The target is an AlpA family phage regulatory protein from a Betaproteobacteria bacterium.

Target sequence: MGHIGPAERRAQAANIAELERLATQIAELRDRAAEEQQRLLRLPEVLRIVGLSRSEWYRQISLGRAPRPVPLGEKVRAWVQSEIQVFIKARIAERDARPNQ

Starting nanobody, numbered sequentially: DVQLVESGGGLVQPGGSLRLSCAASGRIFVGRIMGWFRQAPGKEREFVVAISWDGKTKDAVSLEGRFTISRDNAKNTVYLQINSLRPEDTAVYYCASSNLQFFLDDLTESDFDYWGQGTLVTVSS

Computed backbone of the complex, before any changes:
């Protein structure tokens, strides 16, 4: 409290208002991200995201290193978007765990 | 050197609780399913609980939810919280690491390729 003058009080108030606006904006972005992570993705989009061929993607699934699809019908398959992101994060974490040369 | 080192075992009274820890080398921890098994005297080693890299868990149904696994990926450590301890829980508890990353169903000993030396939990009667 002590030695704050009027001009400094106005600057503090402006900073607080900006922080509140940014916090609201961050919360809105978090809500949108959570909704997207619940989406089911079909194979073409999955392959674009992970950067793999169809055959390599299914090989990763068979090896237990990629998520199995959710069946949507007799021959219709999709993948949970959040699990695709976990696959990517796991590959990055494996790279980062290598000893630095 | 790759290692899994369990700690936290000891003597506890029935109804008590205990927390086990397992420190792992990063090469056998990162991205991997980690699990706990136990072996009671004169019995085969049995699955207790496992956890995936993203924190999903699967436990043995017979253990009635008394065993909770967690992981701290920054410290390469998994934990086992054991609640409502019974004399039947007396066993050597083993930490293990699997090549699998996403598949938690039907895990057996053969799915885990690295094993700790075990830590003894004794529940007095």
């Amino acid at each position: 409290m002590g030695h704050i003058g009027p001009a400094e009080r106005r600057a503090q108030a402006a900073n607080i208002a900006e922080l509140e606006r940014l916090a609201t904006q961050i919360a809105e972005l978090r809500d949108r991200a959570a909704e997207e992570q619940q989406r089911l993705l079909r194979l073409p989009e999955v392959l674009r995201i992970v950067g793999l061929s169809r055959s390599e993607w299914y090989r990763q699934i068979s090896l237990g290193r990629a998520p199995r699809p959710v069946p949507l019908g007799e021959k219709v398959r999709a993948w949970v978007q959040s699990e695709i992101q976990v696959f990517i994060k796991a590959r990055i974490a494996e790279r980062d765990a290598r000893p630095n040369q | 050197d790759v290692q899994l080192v369990e700690s936290g075992g000891g003597l506890v009274q029935p109804g008590g609780s205990l927390r086990l820890s397992c420190a792992a080398s990063g090469r056998i921890f990162v991205g991997r399913i980690m699990g706990w098994f136990r072996q009671a005297p004169g019995k085969e080693r049995e699955f207790v609980v496992a956890i995936s890299w993203d924190g999903k868990t699967k436990d043995a149904v017979s253990l009635e939810g008394r065993f909770t696994i967690s992981r701290d990926n920054a410290k390469n450590t998994v934990y086992l919280q054991i609640n409502s301890l019974r004399p039947e829980d007396t066993a050597v508890y083993y930490c293990a690491s699997s090549n699998l990353q996403f598949f938690l169903d039907d895990l057996t000993e053969s799915d885990f390729d690295y094993w700790g030396q075990g830590t003894l939990v004794t529940v007095s009667s």

Every structure and binding outcome here is computed rather than measured.

Problem. The first round changes the binder's CDR3 loop: Q to S at position 101 and L to R at position 104. Q101 touches target R65 and hydrogen-bonds to R91, E94 and, backbone to backbone, G64; L104 has no steady contact. What consequence do the substitutions have for predicted binding?

Solution. Predicted binding becomes stronger, and this variant becomes the running best. R104 reaches target G64, but S101 keeps only the backbone bond and binder F103 leaves target R68. These contacts do not readily explain the gain.

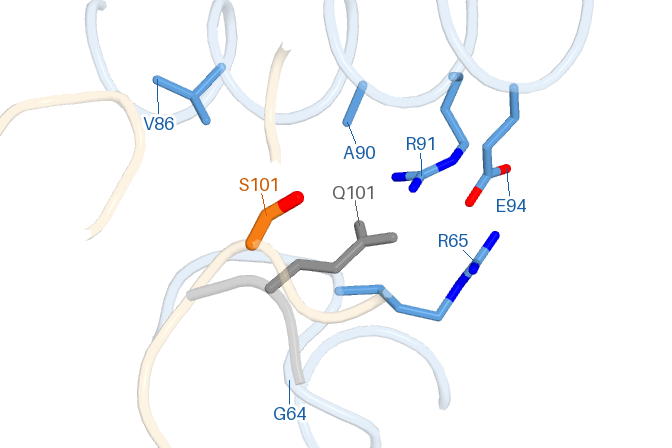
Q to S at position 101 near target G64, R91 and E94, with the old side chain gray, the new orange and target residues blue. Each close-up shows one of several predicted models, with close polar atoms joined by dashes; the discussion ignores those that don't recur across predictions.

Problem. Next come I to T at position 28, W to L at 53, L to R at 100 and R to L at 104. I28 makes no lasting contact, W53 rests on target V86, and L100 and R104 touch target G64. Indicate whether this raises, lowers or preserves predicted binding.

Solution. It lowers predicted binding, so the running best stands. L53 touches target V86 and A90, and binder F103 gains contacts, but R100 only grazes the target and L104 loses hold. Those losses may outweigh the gains.

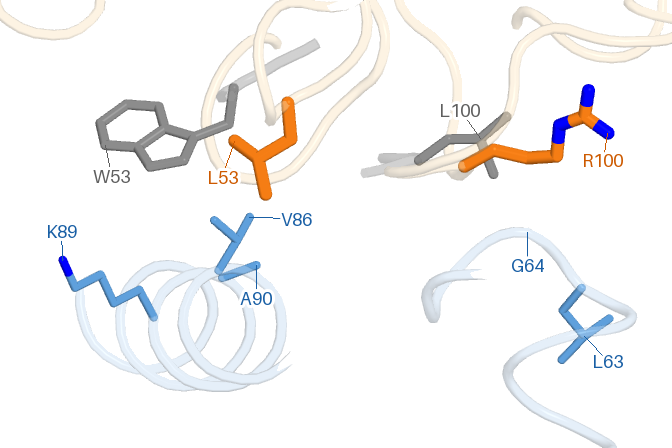
W to L at position 53 and L to R at 100, with target L63, G64, V86 and A90.

Problem. This round makes S to F at position 101, F to Y at 102, D to N at 111 and D to E at 113. S101 and F102 bond to target G64's backbone, and F102 lies against target R65, A66, P67, E83 and V86; neither aspartate engages. Is predicted binding preserved?

Solution. No, predicted binding is reduced, and the variant is dropped. The pose shifts: F101 takes over most of F102's patch, while Y102 hydrogen-bonds to target E83 and binder K56 loses its salt bridge there. Tyrosine's hydroxyl may suit the original, largely nonpolar site poorly.

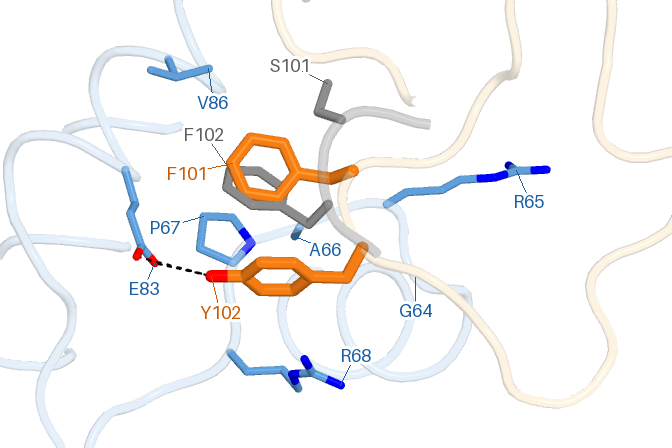
S to F at position 101 and F to Y at 102, with target G64 through R68, E83 and V86.

Problem. G to S at position 31 accompanies F to Y at 102. G31 brushes target A90, and F102 fills the patch around target P67 and V86. What happens to predicted binding?

Solution. Predicted binding becomes much weaker, with no reliable placement, and both substitutions are discarded. Tyrosine is again suspect, though it is not tested alone.

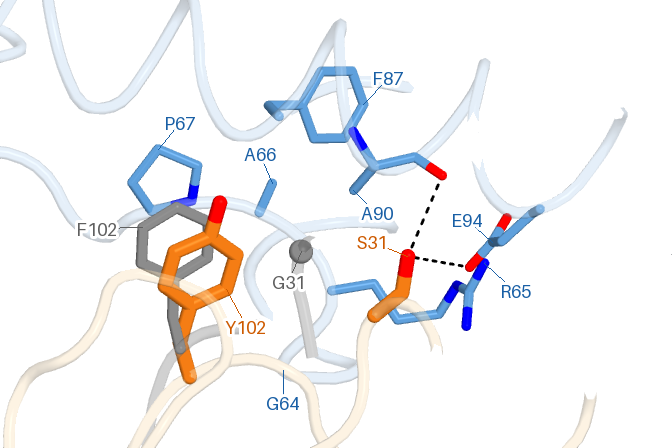
G to S at position 31 and F to Y at 102, with target P67, F87 and A90.

Problem. Consider D to R at position 54 and L to F at 100. D54 touches target V86 near the like-charged E83, and L100 meets target G64. Indicate whether predicted binding rises, falls or holds.

Solution. Predicted binding holds about level, leaving the running best unchanged. R54 forms a salt bridge with target E83 and a hydrogen bond to S82, while F100 covers target L63 and G64. Attractive-looking contacts bring no clear benefit, perhaps because exposed polar groups are already satisfied by water.

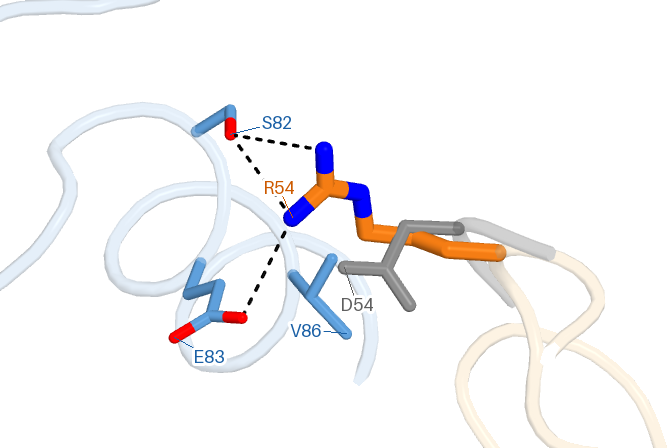
D to R at position 54, with target S82, E83 and V86.

Problem. The substitutions are R to L at position 27, W to G at 53, L to F at 100 and R to A at 104. R27 touches target A97, W53 target V86, and the other two target G64. Is predicted binding preserved?

Solution. No, predicted binding falls sharply, no dependable pose emerges, and the set is rejected. Since F100 was tolerated in the previous round, stripping the large side chains from 53 and 104 is a likelier cause.

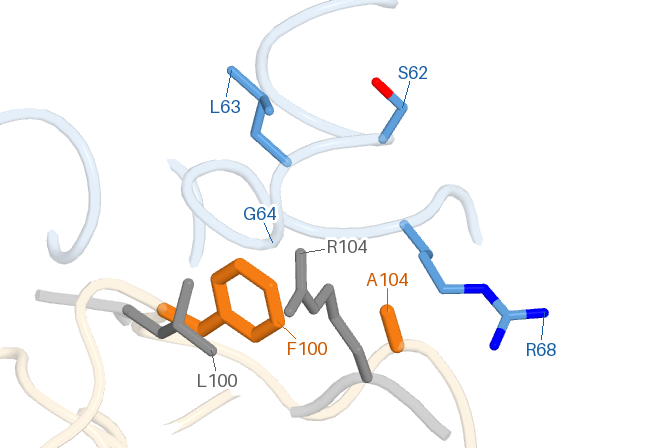
L to F at position 100 and R to A at 104, with target S62, L63, G64 and R68.

Problem. This round pairs N to D at position 99 with L to S at 100. N99 skims target R65, and L100 rests on target G64. What consequence follows for predicted binding?

Solution. Essentially none is predicted, and the running best stays. D99 still skims target R65, while S100 keeps the contact with target G64 and hydrogen-bonds to L63's backbone. Position 100 apparently accepts both small polar and large aromatic side chains.

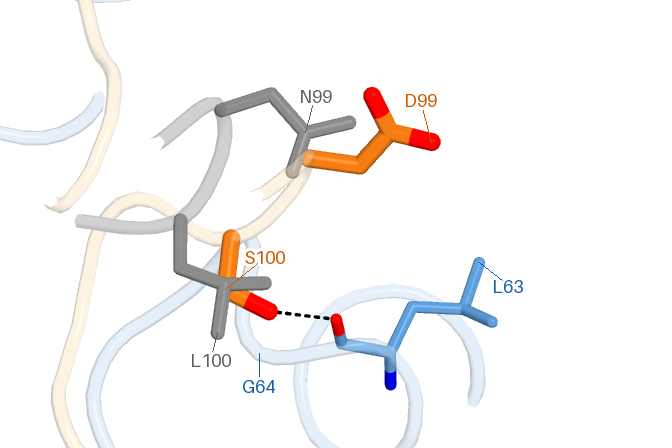
N to D at position 99 and L to S at 100, with target L63 and G64.

Problem. Take V to L at position 30 and F to L at 102. V30 touches target A93, and F102 spans target R65 through P67, E83 and V86. Indicate whether this raises, lowers or preserves predicted binding.

Solution. It greatly lowers predicted binding and is not kept. The binder's position becomes uncertain. Leucine may cover too little of the ring's patch, although L30 could contribute.

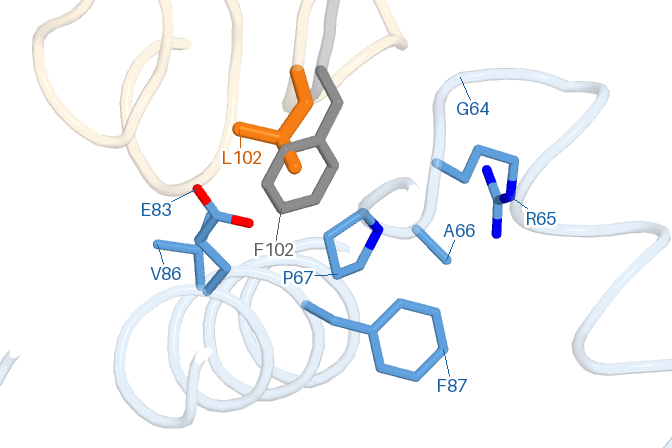
F to L at position 102, overlaid on the earlier pose, with target R65, P67, V86 and F87.

Problem. Now come I to T at position 28, D to S at 54, S to Q at 101 and D to E at 106. D54 sits against target V86 near E83, S101 bonds only to target G64's backbone, and the others lack steady contacts. Is predicted binding preserved?

Solution. Predicted binding is preserved and improved, giving a new running best. Q101 recovers its contact with target R65 and hydrogen bonds to R91 and E94, as its amide can both donate and accept. S54 removes a charge repulsion, and binder R104 bonds to target S62's backbone. Any of these could help.

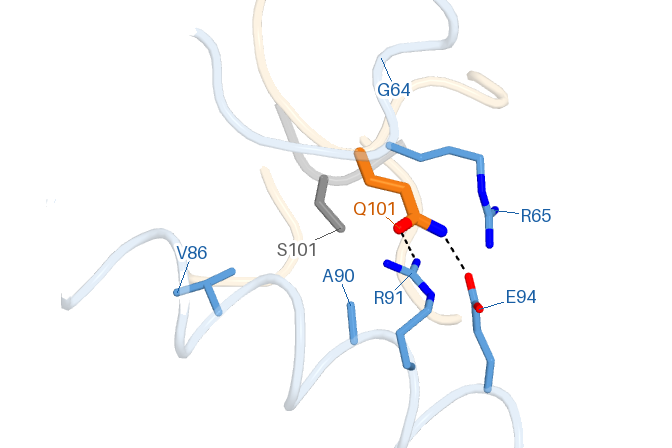
S to Q at position 101, with target G64, R65, R91 and E94.

Problem. L to M at position 100 joins F to L at 102. L100 grazes target L63 and G64, while F102 nestles against target R65 through P67, V86 and F87. What consequence does this have for predicted binding?

Solution. Predicted binding becomes far weaker, without a trustworthy pose, and the running best remains. Given position 100's earlier tolerance, suspicion falls on L102.

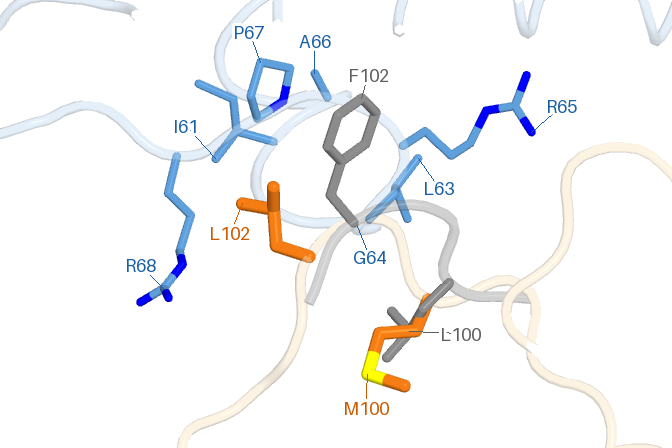
L to M at position 100 and F to L at 102, overlaid on the earlier pose, with target L63 through R68.

Problem. The next round makes G to L at position 31 and W to L at 53. G31 has no steady contact, and W53 touches target A93. Indicate whether predicted binding rises, falls or holds.

Solution. Predicted binding rises, and the variant becomes the running best. L31 settles onto target A90, A93 and E94, while L53 brushes target V86 and A90. Binder V30 loses its contacts and K56 its salt bridge. Leucine at 31 plausibly compensates by covering the helix's exposed alanines, though its effect is not isolated.

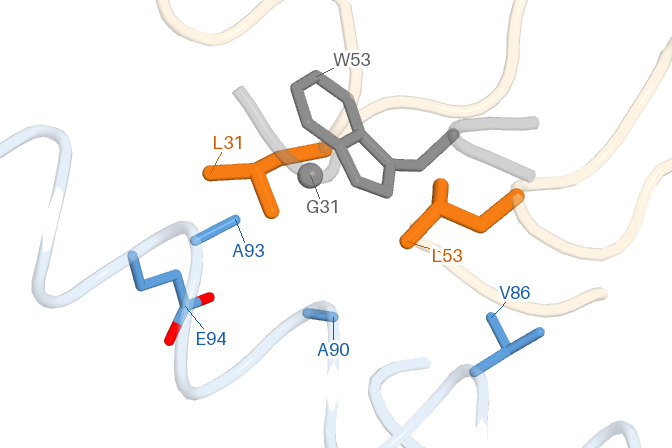
G to L at position 31 and W to L at 53, with target V86, A90, A93 and E94.

Problem. F to L at position 102 is made alone, replacing the ring that contacts target R65 through P67, V86 and F87. Is predicted binding preserved?

Solution. No, predicted binding is drastically reduced, with no settled pose, so F102 stays. This substitution alone could account for both earlier L102 losses. Hydrophobicity seems insufficient without the broad, flat ring.

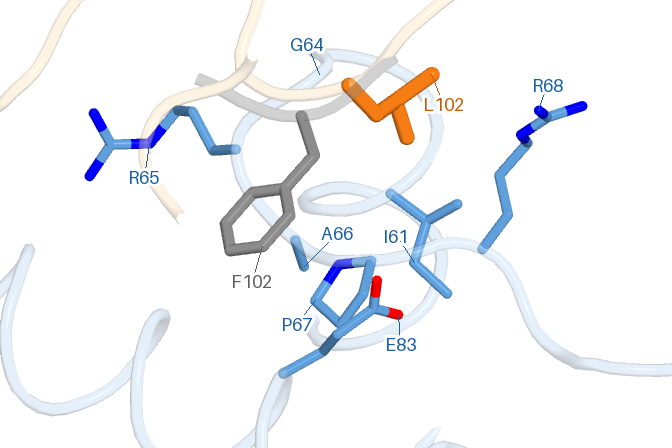
F to L at position 102, overlaid on the earlier pose, with target G64 through R68 and E83.

Problem. Consider S to D at position 54, L to A at 100, F to A at 102 and D to N at 105. S54 touches target E83 and V86, L100 skims target L63 and G64, F102 occupies its usual patch, and D105 pairs with target R68. What happens to predicted binding?

Solution. Predicted binding becomes much weaker, the placement is unreliable, and nothing is carried forward. Losing the ring probably suffices, though neutralizing D105 and returning an acid beside target E83 may add harm.

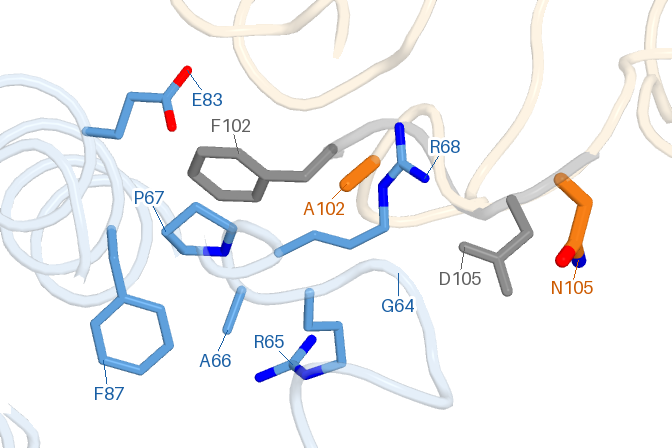
F to A at position 102 and D to N at 105, overlaid on the earlier pose, with target P67, R68 and F87.

Problem. This round makes K to E at position 56, L to I at 100, F to L at 103 and R to Y at 104. The first three lightly touch target E83, L63 and G64, and R68, respectively; R104 rests on target G64. Indicate whether this raises, lowers or preserves predicted binding.

Solution. It lowers predicted binding steeply, leaving no credible pose, and the set is dropped. Keeping F102 is evidently not enough. E56 may repel target E83, or the CDR3 substitutions may reshape the loop.

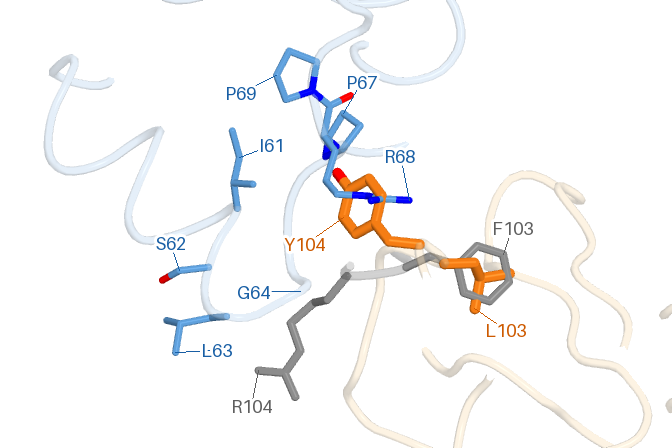
F to L at position 103 and R to Y at 104, overlaid on the earlier pose, with target G64, P67 and R68.

Problem. The sole substitution is F to P at position 102, where F102 covers its patch and bonds to target G64's backbone. Is predicted binding preserved?

Solution. No, predicted binding collapses, along with confidence in the pose, and F102 is retained. Proline lacks both the aromatic ring and a backbone NH, so it probably disrupts packing and hydrogen bonding together.

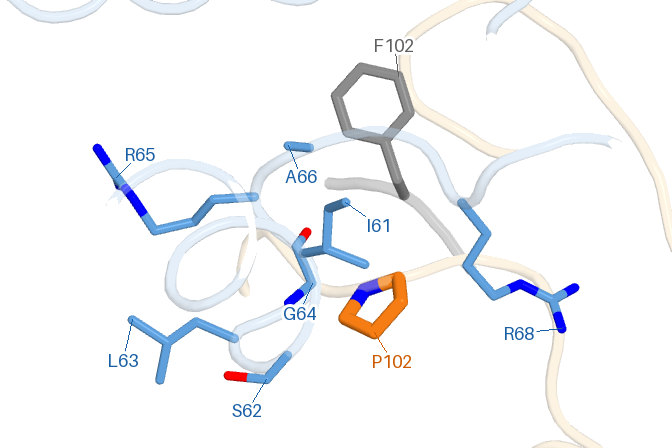
F to P at position 102, overlaid on the earlier pose, with target G64, R65 and A66.

Problem. R to F at position 27 replaces an arginine that hydrogen-bonds to target A97's backbone. What consequence does this have for predicted binding?

Solution. Predicted binding becomes stronger, and the substitution is kept. F27 makes no steady contact, but binder K56 regains its salt bridge with target E83. The benefit may be indirect, perhaps through the shape of CDR1; the contacts leave this open.

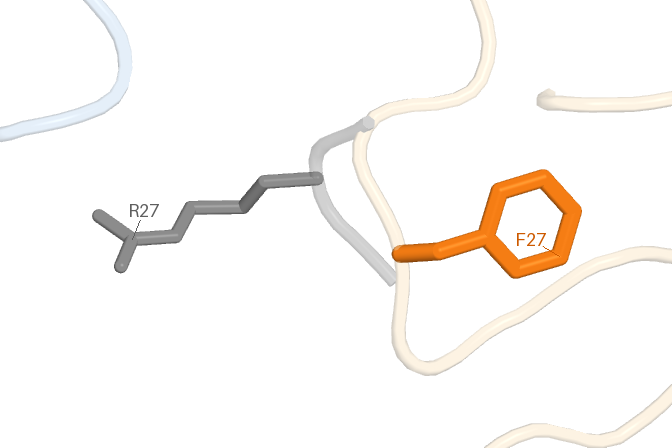
R to F at position 27, with the old binder overlaid on the new pose and no target residue near enough to draw.

This last variant is the overall best, with a confidently modelled interface and predicted binding far better than the start's. It carries F27, T28, L31, L53, S54, R104 and E106, with Q101 restored.

Final sequence: DVQLVESGGGLVQPGGSLRLSCAASGFTFVLRIMGWFRQAPGKEREFVVAISLSGKTKDAVSLEGRFTISRDNAKNTVYLQINSLRPEDTAVYYCASSNLQFFRDELTESDFDYWGQGTLVTVSS

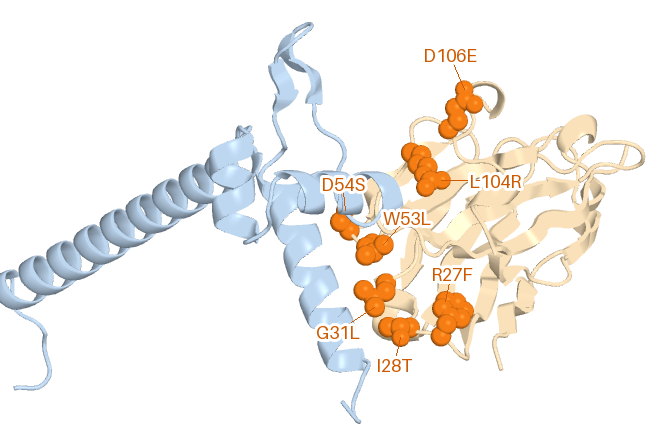
The final complex, target pale blue and binder pale orange, with side chains that differ from the start as orange spheres.

The predictions favor, above all, phenylalanine at binder position 102, lying against target R65 through P67, V86 and F87, with the backbones of 101 and 102 bonded to target G64. Around it, they favor glutamine at 101 for target R91 and E94, and leucine at 31 for the helical face at target A90 and A93. The best design also keeps R104, bonds F103 to target R68, and pairs D105 with target R68 and K56 with target E83, though none of these is tested alone. Position 100 is comparatively forgiving, and phenylalanine beats arginine at 27 without steadily touching the target. The predictions argue against replacing F102, even with leucine or tyrosine, and more tentatively against acids at 54 or 56 facing target E83.